# Mutating a nanobody against a peptidyl-prolyl isomerase

The target is a peptidyl-prolyl cis-trans isomerase, an enzyme that speeds rotation about the peptide bond preceding proline. Its site is an aromatic pocket bordered by loops carrying both charged and nonpolar residues.

Target sequence: MGKKEYMQANKDWLAEKAKEEGVQALPKGIYYKVLASGANDGKHPTPRSIVTAHYTGWTINGKKFDSSRGGAPAAFRLSDLIEGWIIAMQQMCVGDKWEIYLPAEMGYGKFSQPGIPGGSTLIFEIELLGIA

Starting nanobody: DVQLQESGGGSVQAGGSLTLSCTASGLPNGIGLMGWYRQAPGKERELIATILTDGTTNYKDSVQGRFIITRDNTGDNTKSTVTLQMNRLKPEDTAVYYCNTYSYPSKIETWGQGTRVTVSS

The two are predicted to dock like this:
Amino acid sequence: MGKKEYMQANKDWLAEKAKEEGVQALPKGIYYKVLASGANDGKHPTPRSIVTAHYTGWTINGKKFDSSRGGAPAAFRLSDLIEGWIIAMQQMCVGDKWEIYLPAEMGYGKFSQPGIPGGSTLIFEIELLGIA
Amino acid sequence: DVQLQESGGGSVQAGGSLTLSCTASGLPNGIGLMGWYRQAPGKERELIATILTDGTTNYKDSVQGRFIITRDNTGDNTKSTVTLQMNRLKPEDTAVYYCNTYSYPSKIETWGQGTRVTVSS
């Protein structure tokens, strides 16, 4: 598959995902589906927050490129993360488990990474375990 | 700060085996993707094997079937140990081998100091 065809397939996949039941929109073309709800207490990370989470990431072809599962939860300062995570996690509460769908611009853009071809839509499952 | 310490390098005759080890420590957060790179004299550093926290592996074609990467996230989750079993070694496997870790959400990358492997014909 050529680069342009791959990029269009990723955009088309996201457009179809956006139409699925339970899938909701966030700014900048991000979408999400709630897999489990936690505290629902109105307490959300801010860009200055340090969060703990488990996550797994895939490309649209189902290939896993990263995961914290099998080890300790990851700890992150929110402002250090890719933009799609920054936007999405500010809407989550502790105990939430979301599947988020990021257009390439909210992840790694047009540049390829190991296991992530340039222009990839990213799927992440994120379980927010704590806000410090 | 994350610290990566490689060990197990050395000299071996062609056809022999070596086991490299890399221990990642000093993490307040979990360790994501870990891998081995190598750099032969006068060559660019190349990625040869990766392993995710859940054990999912990937290998460069030139080492597929000869090298085996494994990972142990035992006990306290502030440590991970990755092992590279290198079998049927060839002179072209001579290089400095580097352990590396990378977290895709944060784009943080850490490198070890490297361990030298020499394969004699």

Every structure and effect here is computed, with effects inferred by comparing predicted interfaces, and nothing is measured. Numbering runs sequentially along each chain. Mutations are always in the nanobody, and the residues they contact belong to the target. Each design is built from and compared with the current lead, initially the starting nanobody.

1. G32 in CDR1 grazes target Y55 and D66, while D54 in CDR2 forms a salt bridge with K64 and a backbone hydrogen bond with R69. What does G32→A/D54→E do? It is predicted to be neutral and is not kept. A32 rests against S67, and E54 loses the backbone bond but retains the salt bridge, suggesting that either acid can serve.

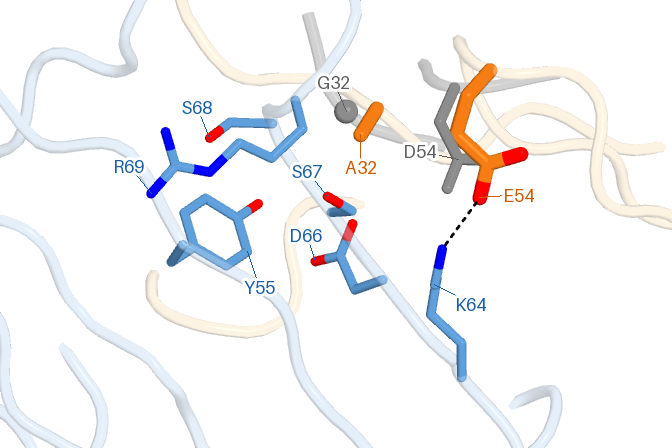
G32→A/D54→E near target K64, D66, S67 and R69, with old side chains gray, new ones orange and target residues blue. Throughout, dashed lines are the polar contacts of just the one model drawn; a bond that most other predictions lack is treated as absent in the text.

2. G32 lies at the edge of the interface, T56 in CDR2 brushes target K64, and S106 in CDR3 packs against F76. How does G32→S/T56→R/S106→P fare? It is predicted to be strongly deleterious, with no reliable bound structure. Proline may distort CDR3, or arginine may repel K64, but the effects cannot be separated.

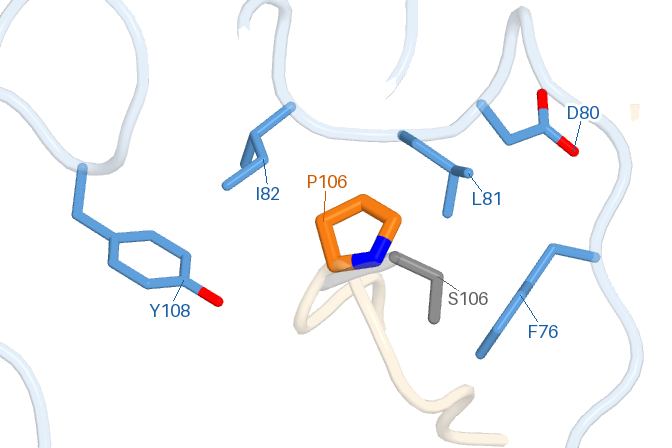
S106→P beside target F76, D80 and L81.

3. L52 in CDR2 lies against target K64, F65 and D66, and D54 pairs with K64. What follows from L52→N/D54→Y? The pair is predicted to be deleterious, and its placement is uncertain. Losing a nonpolar contact, the salt bridge or both could be responsible.

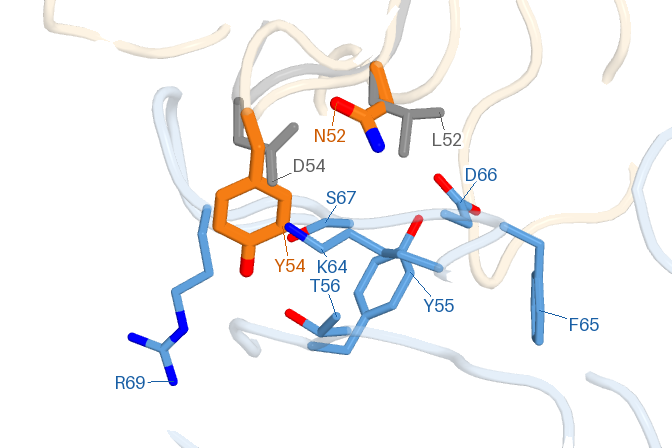
L52→N/D54→Y overlaid on the current lead's pose, near target K64, F65 and D66.

4. G32 and CDR3's S103 make only glancing contacts. Y104 packs against target F65, D66, Y108, Q113 and I116 and hydrogen-bonds to the P114 backbone. What is the effect of G32→L/S103→R/Y104→I? It is predicted to be deleterious, and no dependable pose emerges. Removing such a well-connected ring is a plausible cause, though the two larger side chains may also crowd the site.

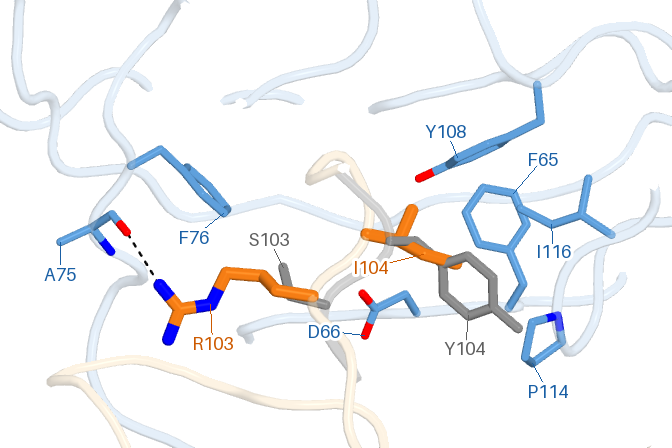
S103→R/Y104→I among target F65, D66, F76 and Y108.

5. P28 in CDR1 just reaches target A75, and D54 holds its salt bridge. How does P28→W/D54→W compare? This design is predicted to be deleterious and cannot be placed confidently. Both aromatic replacements of D54 accompany setbacks, hinting that the charge matters in this pose, but neither is tested alone.

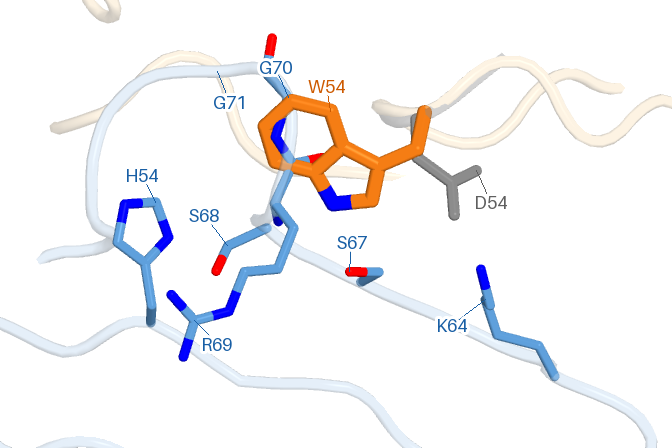
D54→W overlaid on the current lead's pose, near target K64 and R69.

6. K107 in CDR3 leans on target I82 and Y108. What happens with K107→S? The mutation is predicted to be neutral, so lysine stays. Serine hardly reaches either residue, and nanobody S106 loses its contact with F76, so these contacts seem to contribute little here.

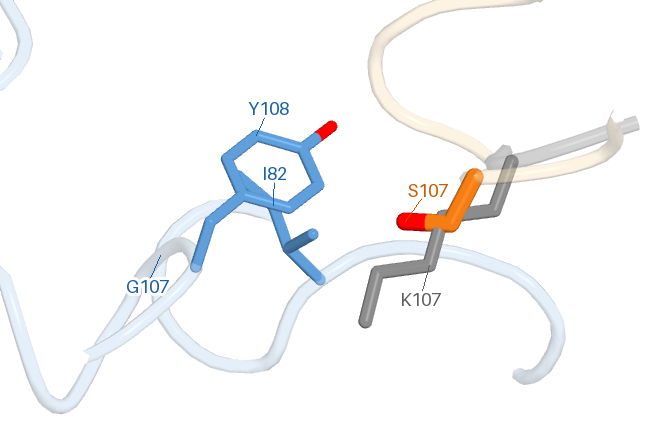
K107→S beside target I82 and Y108.

7. L52 and Y104 both contact target F65 and D66. What comes of L52→R/Y104→W? The combination is predicted to be deleterious, with no trustworthy pose. Arginine brings positive charge near K64 and tryptophan may be too wide for the tyrosine's space, so either could be at fault.

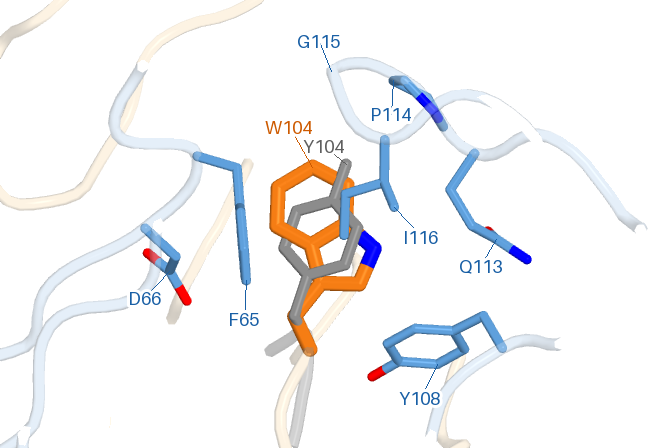
Y104→W among target F65, Y108, P114 and I116.

8. L33 in CDR1 only skims target F65 and D66. Does L33→A matter? It is predicted to be beneficial and becomes the current lead. Alanine skims the same residues, while nanobody N58 gains contact with target K63. The local contacts do not explain the gain; perhaps the smaller side chain lets neighboring loops settle.

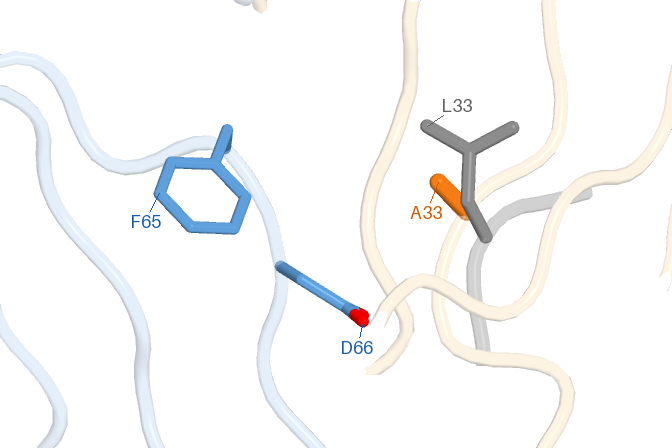
L33→A near target F65 and D66.

9. N58 in CDR2 now touches target K63, and S106 touches F76. What does N58→D/S106→A bring? Its effect is predicted to be neutral, and it is set aside. D58 forms a salt bridge with K63, A106 still meets F76, and nanobody Y102 loses contact with P114. An exposed salt bridge may earn little because it competes with water.

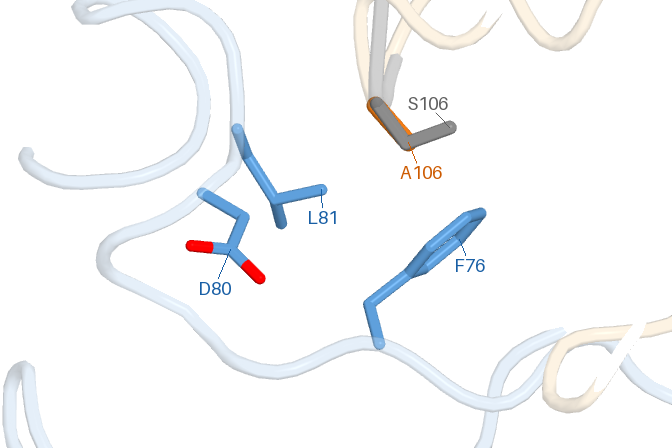
S106→A beside target F76, D80 and L81.

10. L52 covers target K64 through D66, T53 hydrogen-bonds to the S67 backbone, and Y104 does so to the P114 backbone. How does L52→F/T53→Q/Y104→F perform? It is predicted to be neutral, leaving the current lead in place. Both hydrogen bonds disappear, but the phenylalanines preserve the packing. At 104, the ring probably matters more than the hydroxyl.

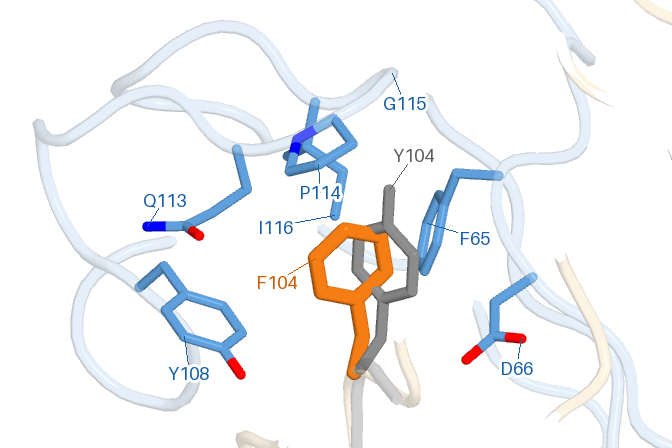
Y104→F among target F65, Y108, P114 and I116.

11. S103 grazes target D66 and F76, Y104 nestles between F65 and Y108, and S106 meets F76. What about S103→P/Y104→F/S106→P? It is predicted to be strongly deleterious, without a credible pose. Since F104 is tolerated in design 10, suspicion falls on the prolines, which restrict the backbone and remove its hydrogen-bond donors.

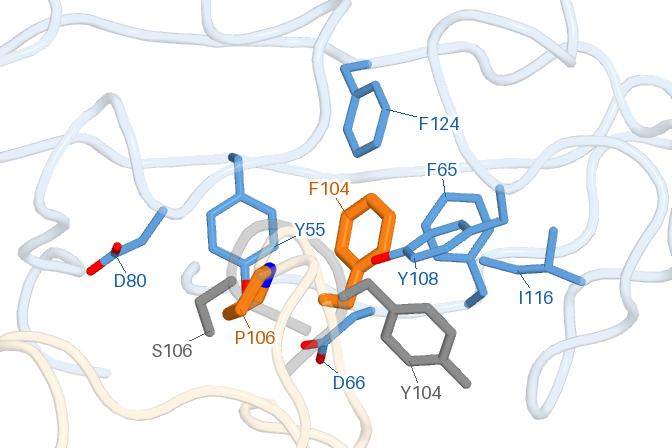
Y104→F/S106→P near target F65, D66, D80 and Y108.

12. E109 in CDR3 lightly touches target P114. What does shortening it with E109→D do? This is predicted to be deleterious. D109 has no persistent target contact. Nanobody Y104 trades its backbone bond with target Y108 for one with Y55 and loses packing against P114, suggesting that the loop sits less favorably.

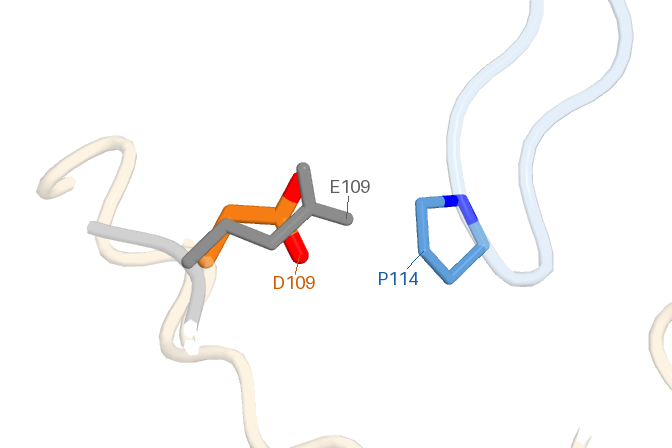
E109→D near target P114.

13. S106 offers target F76 only a small side chain. How does S106→R fare? It is predicted to be deleterious, despite new contacts. R106 retains F76 and hydrogen-bonds with the A75 backbone and, through its own backbone, Y108. The pose shifts: framework Y37 reaches target F111 and S112, but nanobody L52 leaves K64, F65 and D66. That loss, or a charge beside a nonpolar surface, may outweigh the gains.

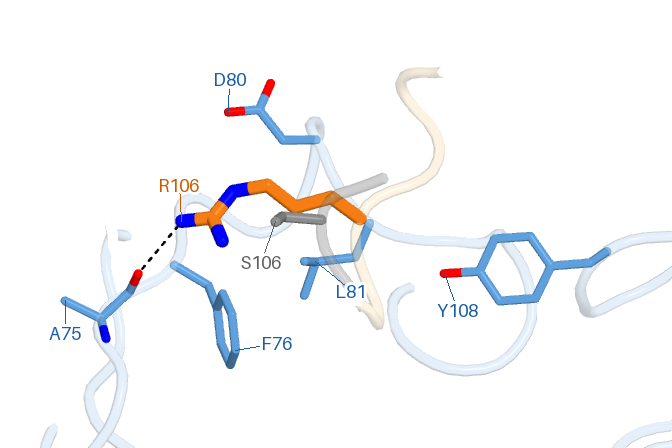
S106→R near target A75, F76 and Y108.

14. N58 touches target K63, Y102 in CDR3 hydrogen-bonds to Q113 and packs against P114, and S106 meets F76. What results from N58→D/Y102→T/S106→F? The design is predicted to be beneficial and becomes the current lead. F106 packs against F76, D80 and L81, with a backbone bond to Y108, while T102 makes only faint contacts and D58 no lasting ones. The pose shifts, bringing framework Y37 and L47 onto the target's F111–S112 stretch and drawing L52 off K64 and D66. Better nonpolar packing by F106 is a likely contributor, though it is not isolated.

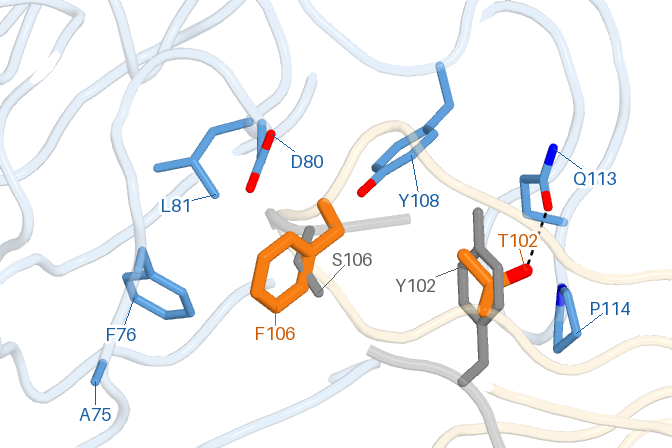
Y102→T/S106→F near target F76, L81, Q113 and P114.

15. T102 brushes target Y108, Q113 and P114, while nanobody S103 and I108 have no regular partners. What does T102→N/S103→F/I108→V do? It is predicted to be deleterious. N102 hydrogen-bonds to Q113, F103 grazes target Y108, V108 stays out of contact, and nanobody L52 loses F65. Altered support for CDR3 might be responsible, but the contacts leave this unresolved.

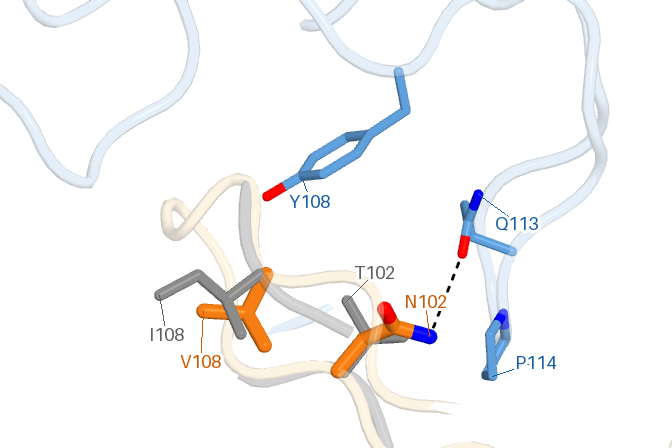
T102→N/I108→V near target Y108, Q113 and P114.

16. Y104 packs against target F65, Y108 and I116, while P105 fills the pocket of Y55, F76, I82, W85 and F124. What is the outcome of Y104→V/P105→W? It is predicted to be strongly deleterious. V104 takes over proline's pocket, W105 moves to F76 and L81, and nanobody F106 loses F76. The loop appears to slip by one residue, perhaps because tryptophan cannot fit the pocket.

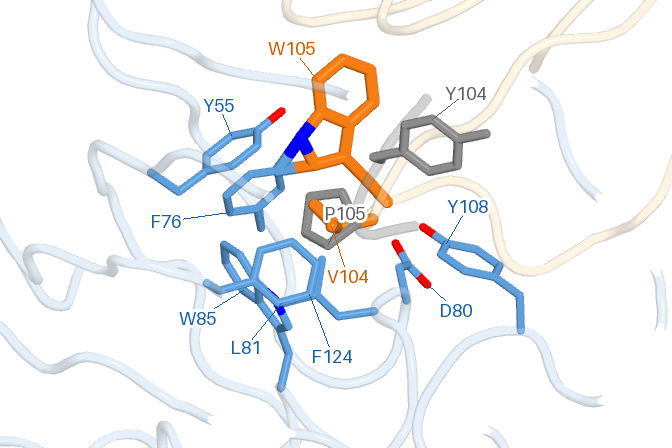
Y104→V/P105→W among target Y55, F76, L81 and W85.

17. T102 makes light contact with target Y108, Q113 and P114, and E109 now has no steady partner. How does T102→R/E109→D compare? The pair is predicted to be beneficial and is kept. R102 packs against Y108 and hydrogen-bonds to Q113, while D109 just reaches Q113. Arginine's length plausibly allows both interactions. E109→D alone is unfavorable in design 12, but the pose has since changed, so credit remains uncertain.

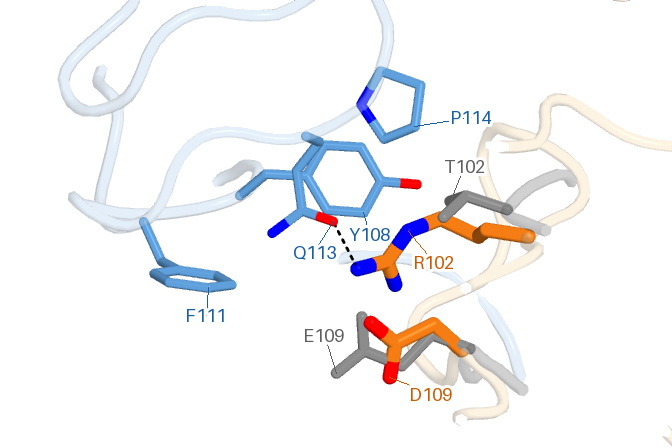
T102→R/E109→D near target Y108, Q113 and P114.

Design 17 is the best overall, carrying L33→A/N58→D/Y102→R/S106→F/E109→D. Its modelled interface is confident and is predicted to be far better than the starting one.

Final nanobody: DVQLQESGGGSVQAGGSLTLSCTASGLPNGIGAMGWYRQAPGKERELIATILTDGTTDYKDSVQGRFIITRDNTGDNTKSTVTLQMNRLKPEDTAVYYCNTRSYPFKIDTWGQGTRVTVSS

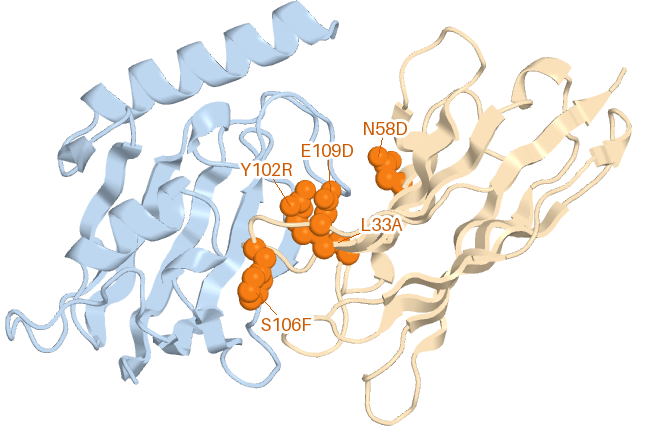
The final complex, with the target pale blue, the nanobody pale orange and side chains that differ from the start shown as orange spheres.

The predictions favor an interface centered on CDR3: a compact proline at 105 in the target's aromatic pocket, a tyrosine or possibly phenylalanine at 104 against F65, Y108 and I116, and phenylalanine at 106 against F76 and L81. At 102, they favor a long polar side chain reaching target Y108 and Q113. Around this core, they favor a small residue at 33, a nonpolar one at 52, and framework Y37, L47 and W111 against target F111 and S112. An acid at 54 appears useful in the starting pose, though its salt bridge is absent from the final one.

The predictions disfavor arginine at 106 and, with less certainty because other mutations accompany them, proline at 103 or 106, aliphatic residues or tryptophan at 104, and tryptophan at 105. An extra hydrogen bond or salt bridge does not by itself ensure a predicted gain.